Client: The target is bacterial citrate lyase acyl carrier protein: MELKVAAVAGTTDKNDIFISIEPSSQGIEISLKSKVMEQFGDNIRETIENTLKDMGISSAKIEAEDNGAVEVVIMSRVQTAVMRSAQSTKYIWK

The starting minibinder is: MSEEEEEEELFEEYLEDINMVYVAWKVLEKLSKEYESEISEKIKKVLKQIFRAIKNNEPPKIRKLVKKLVEELEKFEKEYKEEKSQ

This is the structural model for those sequences.
């Protein structure tokens, strides 16, 4: 799957995460802002990275603003942002 | 046939909600093999209601049910993580 355009998903609401993604050639770059950065920052980054890799993305620039999202929410928002950026209707439901 | 076309149309209209359902289903599938609980059954019931609402093309109901799904997943994830950390 190849990223084509900048895209976003999610919100800055409580218990959500706002994801901004754009194409990159510099590998996976994640800029994370979180109210729970010291406690959960590594976990949030890991979830974003794993979701990208599971979708076949090896290079992307991501900005994430977390307001207490659980793992399922993080995974879902990243997936949506990737699909919007790749302009793809293909599901990864396996 | 119309089933594939229906999925594509729903995907384009409700992408964020559909992906939330997909991820929750994958997580539930994994957890159903390791752990059965009352919370897991509640999540399964909400998922079935969401799939029905998607098939019936009911956007406001889908949005409400997805919010409920996320709330139940938050409760389950906190309970699950507490057990794992001990």
């Amino acid at each position: 799957m190849e990223l084509k355009v900048a895209a976003v998903a999610g919100t800055t609401d409580k218990n959500d995460i706002f994801i901004s993604i754009e194409p990159s050639s510099q590998g996976i770059e994640i800029s994370l802002k979180s109210k729970v950065m010291e406690q959960f920052g590594d976990n949030i980054r890991e979830t974003i990275e794993n979701t990208l890799k599971d979708m076949g993305i090896s290079s992307a620039k991501i900005e994430a603003e977390d307001n207490g999202a659980v793992e399922v929410v993080i995974m879902s928002r990243v997936q949506t942002a990737v699909m919007r950026s790749a302009q793809s209707t293909k599901y990864i439901w396996k | 046939m119309s089933e594939e076309e229906e999925e594509e149309e729903l995907f384009e209209e409700y992408l964020e909600d559909i992906n939330m359902v997909y991820v929750a289903w994958k997580v539930l599938e994994k957890l159903s093999k390791e752990y059965e609980s009352e919370i897991s059954e509640k999540i399964k019931k909400v998922l079935k209601q969401i799939f029905r609402a998607i098939k019936n093309n009911e956007p406001p109901k889908i949005r409400k049910l997805v919010k409920k799904l996320v709330e139940e997943l938050e409760k389950f994830e906190k309970e699950y993580k507490e057990e794992k950390s001990q």

Consultant: All structures and binding outcomes here are predicted, not measured.

Client: In the first trial, might the E7Y+N19F variant be expected to bind more poorly?

Consultant: Yes, far poorer binding is expected, with no reliable placement on the target. Binder Glu7 has no steady contact, but Asn19, also on helix 1, hydrogen-bonds to target Gln79 and Thr80. A phenyl ring cannot make those bonds, which may explain the loss.

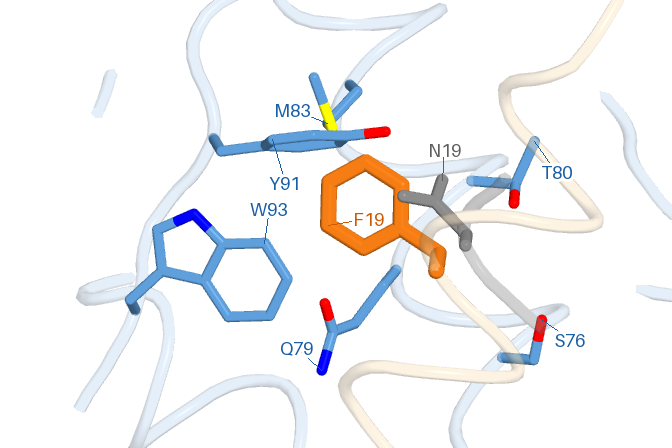
N19F near target Gln79 and Thr80, with the old side chain gray, the new one orange and target residues blue. Each close-up shows one of several predicted models, with close polar atoms joined by dashes; some don't hold up in repeat predictions, and the text doesn't count them.

Client: Judge Y22H+E77A: does binding drop?

Consultant: Yes, predicted binding drops steeply, and the binder's position becomes uncertain. Binder Tyr22 lies against target Ile92 and Trp93, while binder Glu77, on helix 3, meets target Val70 and hydrogen-bonds to the Glu71 backbone. Shrinking either side chain could weaken its hold.

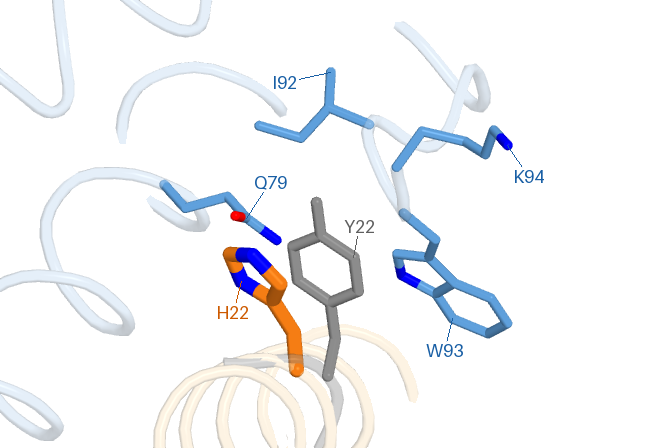
Y22H, overlaid on the earlier design's pose, near target Ile92 and Trp93.

Client: Determine whether binding rises after F11K+N19A.

Consultant: No, it is predicted to fall, and no dependable complex emerges. Lysine puts a charge where binder Phe11 rests on target Thr89, and alanine removes the hydrogen-bonding amide of binder Asn19. Either could be responsible.

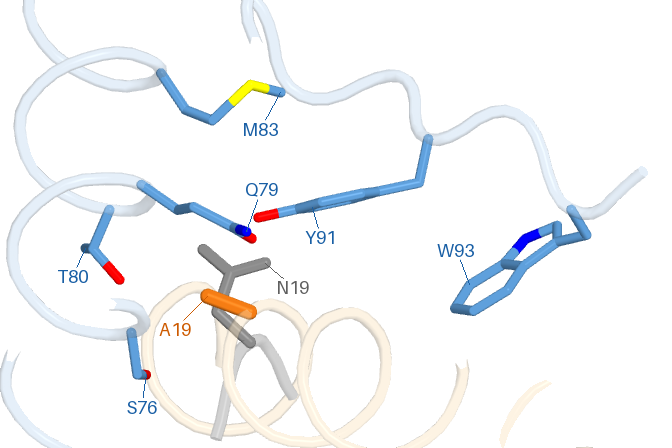
N19A beside target Gln79 and Thr80.

Client: After F11I+M20Q, how well does this binder bind?

Consultant: Probably far less well, with no clear docking position. The binder loses its ring against target Thr89, and its Met20, which lies against target Val73 and Ser76, turns polar. Burying an amide there may be costly.

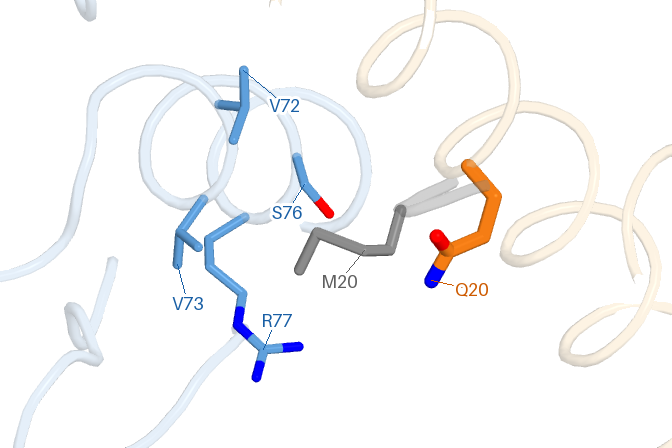
M20Q beside target Val73 and Ser76.

Client: Is the effect of E74I+E77Q+K81R on affinity positive, negative, or null?

Consultant: Positive, by prediction, so this becomes the best design so far. On binder helix 3, Ile74 keeps the contact with target Val70 and adds Asn15. Binder Gln77 retains the contact with target Val70 and the bond to the Glu71 backbone. Binder Arg81 reaches target Phe40, where lysine had no steady partner. Added packing and less negative charge near target Glu71 may both help.

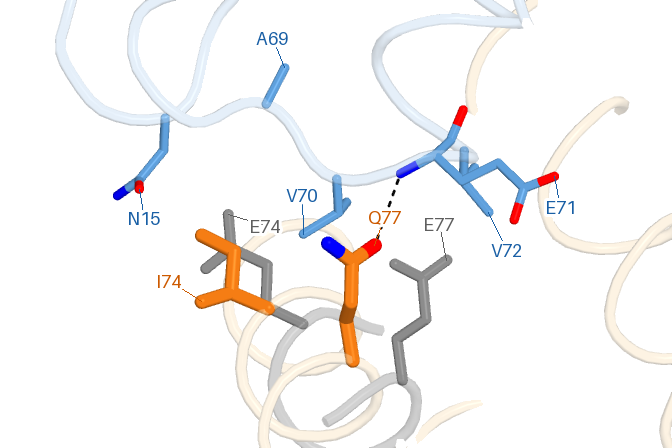
E74I and E77Q near target Asn15, Val70 and Glu71.

Client: Building on that design, might F11Y+A24G bind more poorly?

Consultant: Yes, much poorer binding is expected, and the complex is unresolved. Binder Phe11 sits against target Thr89 and Ile92, and binder Ala24 grazes target Val72. The added hydroxyl may fit badly, or glycine may loosen helix 1.

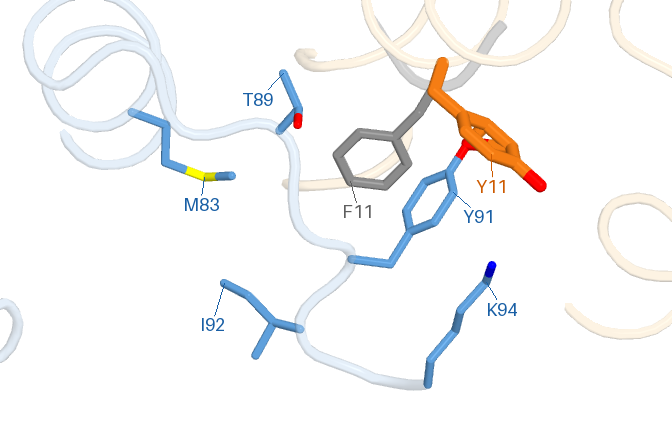
F11Y near target Thr89 and Ile92.

Client: Judge M20Y+Y22V: does binding drop?

Consultant: Yes, it drops sharply in the prediction, leaving no trustworthy arrangement. A rigid ring replacing binder Met20 may crowd target Val73 and Ser76, while valine may be too short to cover target Ile92 and Trp93 as binder Tyr22 does.

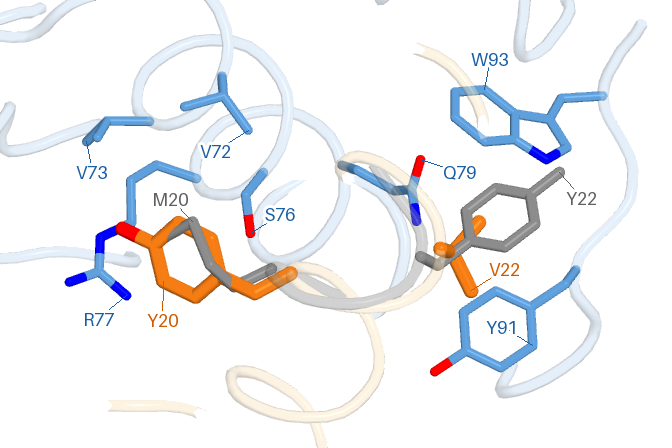
M20Y and Y22V near target Val73, Ser76 and Trp93.

Client: Determine whether binding rises after N19A alone.

Consultant: No, predicted binding falls a long way, and the binder has no settled placement. This trial isolates binder Asn19, which hydrogen-bonds to target Gln79 and Thr80 and touches Ile92. Alanine is shorter and lacks the amide, so I infer that this polar side chain anchors the interface.

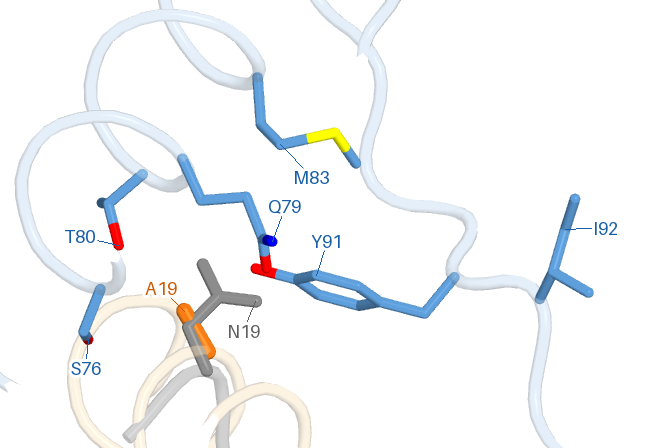
N19A near target Gln79, Thr80 and Ile92.

Client: After K26F+L73V, how well does it bind?

Consultant: Probably much less well, with no convincing bound structure. Binder Lys26 only brushes target Lys94, whereas binder Leu73 presses against target Val72. The shorter valine may lose that packing and is less suited to a helix, though the new phenylalanine could also be at fault.

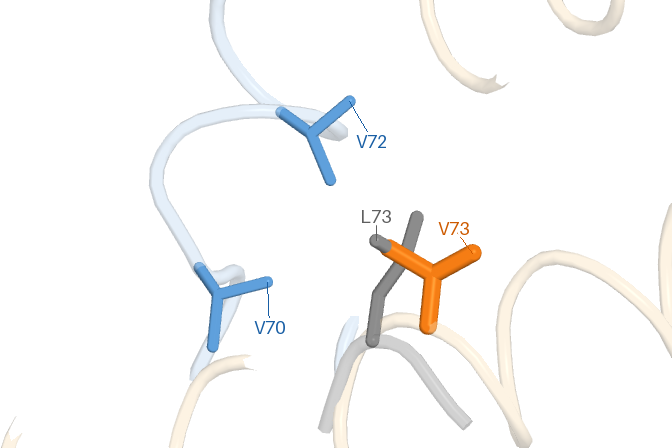
L73V near target Val70 and Val72.

Client: Is the effect of E9I+Q77E+R81F positive, negative, or null?

Consultant: Strongly negative for predicted affinity, and the new contacts are uncertain. Binder Glu9 has no steady partner. Replacing binder Gln77 restores a negative charge near target Glu71, and replacing binder Arg81 removes a cation that may suit the ring of target Phe40. Their shares cannot be separated.

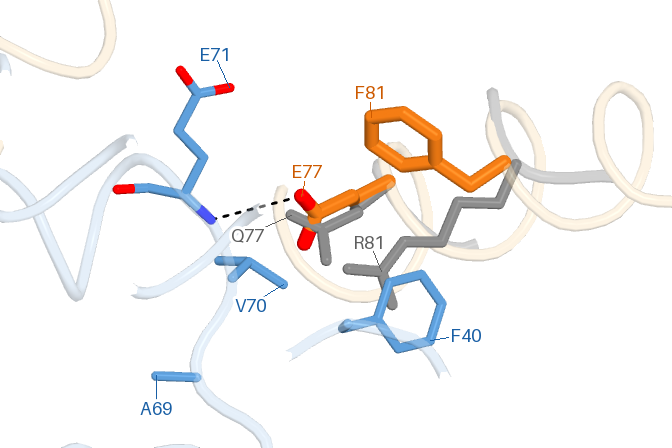
Q77E and R81F near target Phe40, Val70 and Glu71.

Client: Might E16M+A24K+V70E be expected to bind more poorly?

Consultant: Yes, far poorer binding is expected, without a reliable pose. Binder Glu16 forms salt bridges with target Arg77 and Arg84, which methionine cannot. Binder Ala24 and Val70 lightly touch target Val72 and Val73 respectively, so their replacements put charges beside a hydrophobic patch, which is plausibly costly.

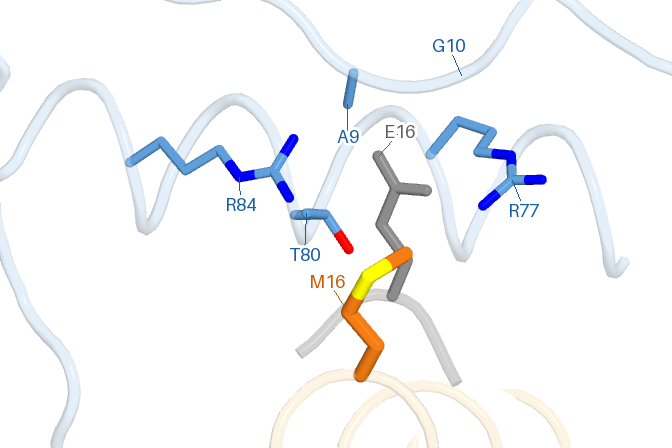
E16M near target Arg77 and Arg84.

Client: Judge E16P: does binding drop?

Consultant: No, predicted binding holds about steady, and the substitution is not kept. Binder Pro16 only skims target Ser76, Arg77, Thr80 and Arg84. The glutamate's salt bridges and its bond to the target Gly10 backbone vanish, as does binder Glu12's bridge to target Arg84. Those links appear dispensable here, but the contacts do not explain why a helix breaker is tolerated.

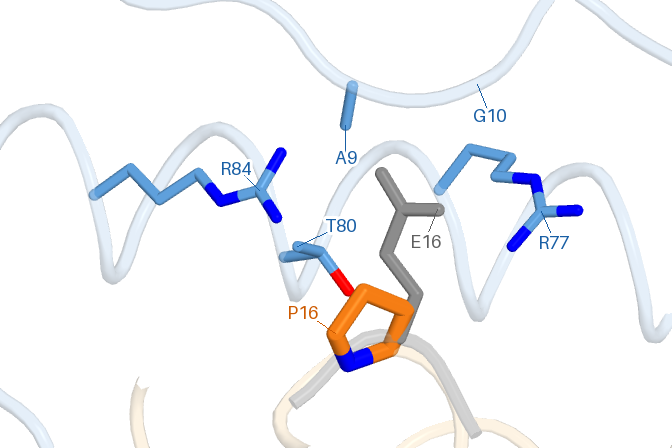
E16P near target Gly10, Arg77 and Arg84.

Client: Determine whether binding rises after M20I+V23T.

Consultant: Yes, predicted binding rises greatly, making this the best design so far. Binder Thr23 keeps valine's packing against target Val72 and Met75, gives up Ser76 and adds a hydrogen bond to Gln79. Binder Ile20 still touches target Ser76, without the earlier backbone bond or Val73 contact. Binder Asn19 trades its bond to target Gln79 for packing against Ser76 and Met83, and binder Leu15 gains target Thr89. Threonine's methyl and hydroxyl seem suited to this partly polar spot, but the credit belongs to the pair.

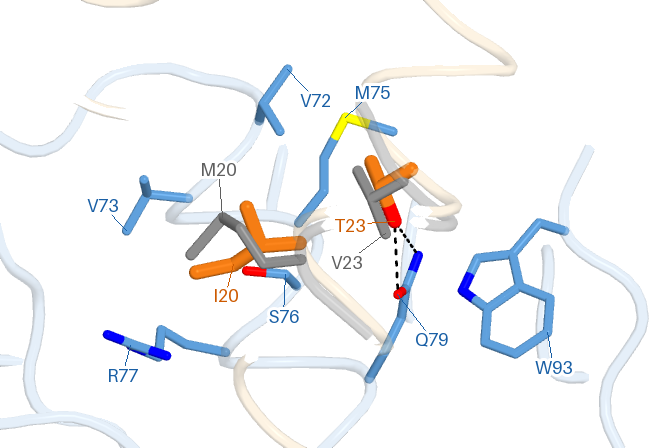
M20I and V23T near target Val72, Met75, Ser76 and Gln79.

Client: After E16D on that design, how well does it bind?

Consultant: Probably less well. Binder Asp16 keeps the salt bridges to target Arg77 and Arg84 and hydrogen-bonds to Thr80, but loses the Gly10 bond and the packing against Thr80 and Arg84. Since proline was tolerated in the earlier design, lost contacts alone do not clearly explain this.

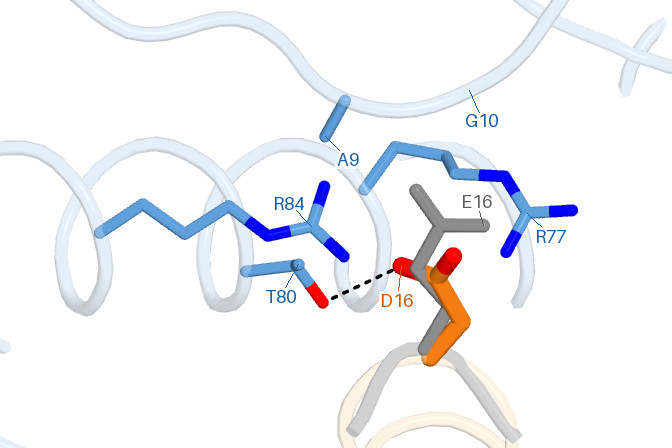
E16D near target Arg77, Thr80 and Arg84.

Client: Is the effect of E16D+V27W positive, negative, or null?

Consultant: Negative for predicted affinity, as with E16D alone. Binder Asp16 again bridges the target arginines. Binder Val27 contacts target Val72 and Met75, whereas the bulkier tryptophan meets only Val72 and brings no evident rescue.

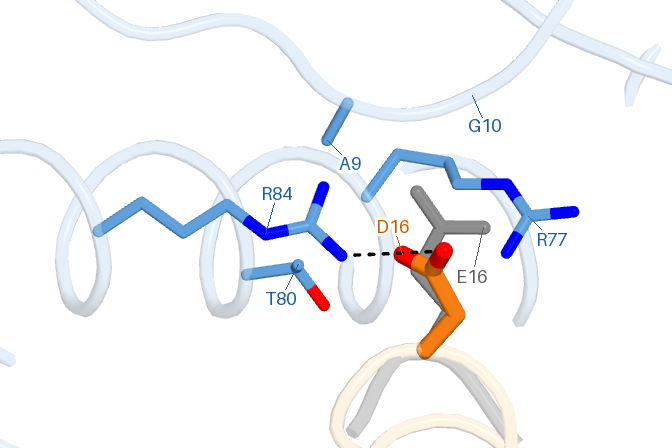
E16D near target Gly10, Arg77 and Arg84.

Client: Might E16D+K30E bind more poorly?

Consultant: Yes, far poorer binding is expected. Binder Asp16 keeps its bridges, but binder Glu30 loses lysine's hydrogen bond to the target Lys94 backbone, and binder Asn19 loses target Met83. The drop exceeds that of E16D alone, implicating K30E, perhaps because glutamate cannot donate that bond.

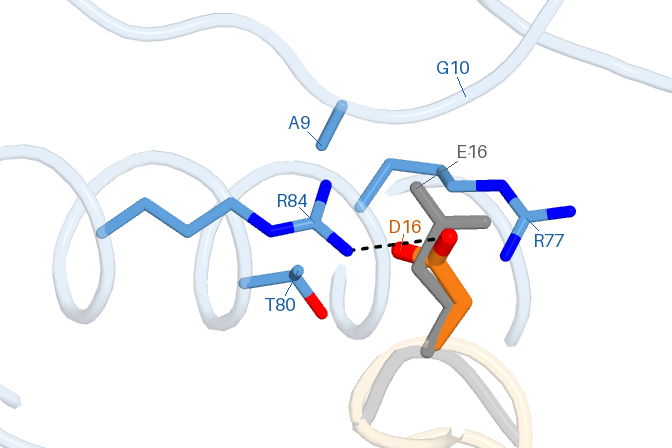
E16D beside target Arg77 and Arg84.

Client: Judge E12Q: does binding drop?

Consultant: No, predicted binding climbs, and this becomes the best design so far. Binder Glu12 has no steady contact at this stage, whereas Gln12 hydrogen-bonds to target Arg84. The neutral amide's bond may outweigh the losses: binder Phe11 eases away from target Thr89, and binder Glu16 releases target Gly10 and Arg77.

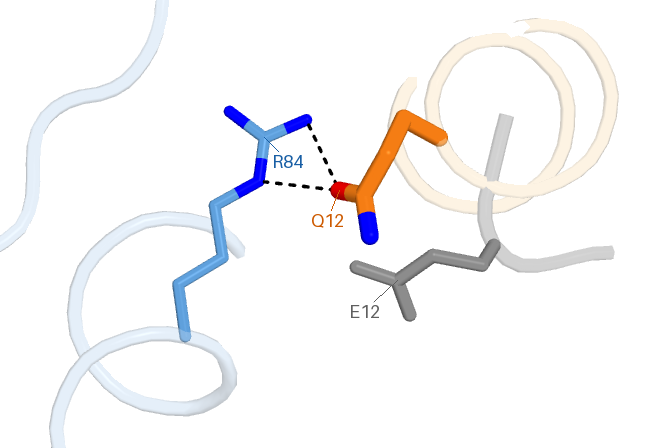
E12Q beside target Arg84.

Client: Determine whether binding rises after F11I+N19A+V27W.

Consultant: No, it is predicted to fall heavily. Binder Ile11 loses a faint contact with target Thr89, and binder Trp27 loses target Met75. Binder Ala19 merely grazes target Ser76 and Thr80, where asparagine bonded to Thr80 and Trp93. Binder Leu15, Ile20 and Lys26 also shed packing, although Gln12 and Glu16 gain polar contacts. The earlier trial of N19A alone makes that substitution a likely contributor.

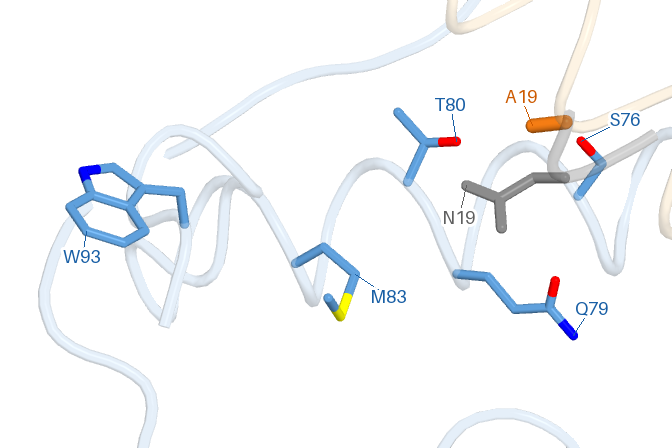
N19A near target Ser76, Thr80 and Trp93.

Client: Which design is best overall?

Consultant: The one carrying E12Q+M20I+V23T+E74I+E77Q+K81R, predicted to bind far better than the start, with a confidently modelled interface: MSEEEEEEELFQEYLEDINIVYTAWKVLEKLSKEYESEISEKIKKVLKQIFRAIKNNEPPKIRKLVKKLVEELIKFQKEYREEKSQ

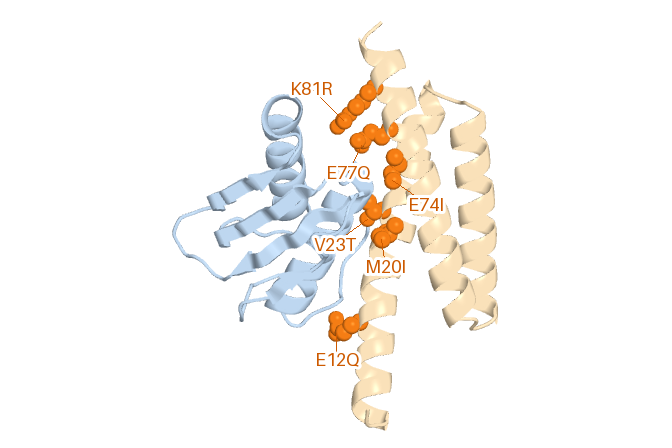
The final complex, with the target pale blue, the binder pale orange and side chains that differ from the start as orange spheres.

Client: What does this target want from a binder?

Consultant: The predictions favor hydrogen bonds surrounded by hydrophobic packing. On binder helix 1, the clearest preference is for Asn19, whose amide bonds to target Thr80 and Trp93. Binder Thr23, bonding to target Gln79, is favored together with Ile20. Binder Gln12 offers a neutral amide to target Arg84, and binder Lys30 a donor to the target Lys94 backbone. Around them, binder Leu15, Ile18, Tyr22 and Val27 supply nonpolar or aromatic surface for target Thr80, Trp93, Val72 and Met75.

On binder helix 3, Leu73 covers target Val72. The predictions favor hydrophobic Ile74, neutral Gln77 and cationic Arg81 as a set, facing target Val70, Glu71 and Phe40.

They disfavor alanine at binder position 19, aspartate at 16 and, apparently, glutamate at 30. On the weaker evidence of combined substitutions, they also argue against shrinking binder Tyr22 or Leu73, or placing charges beside target Val72 and Val73.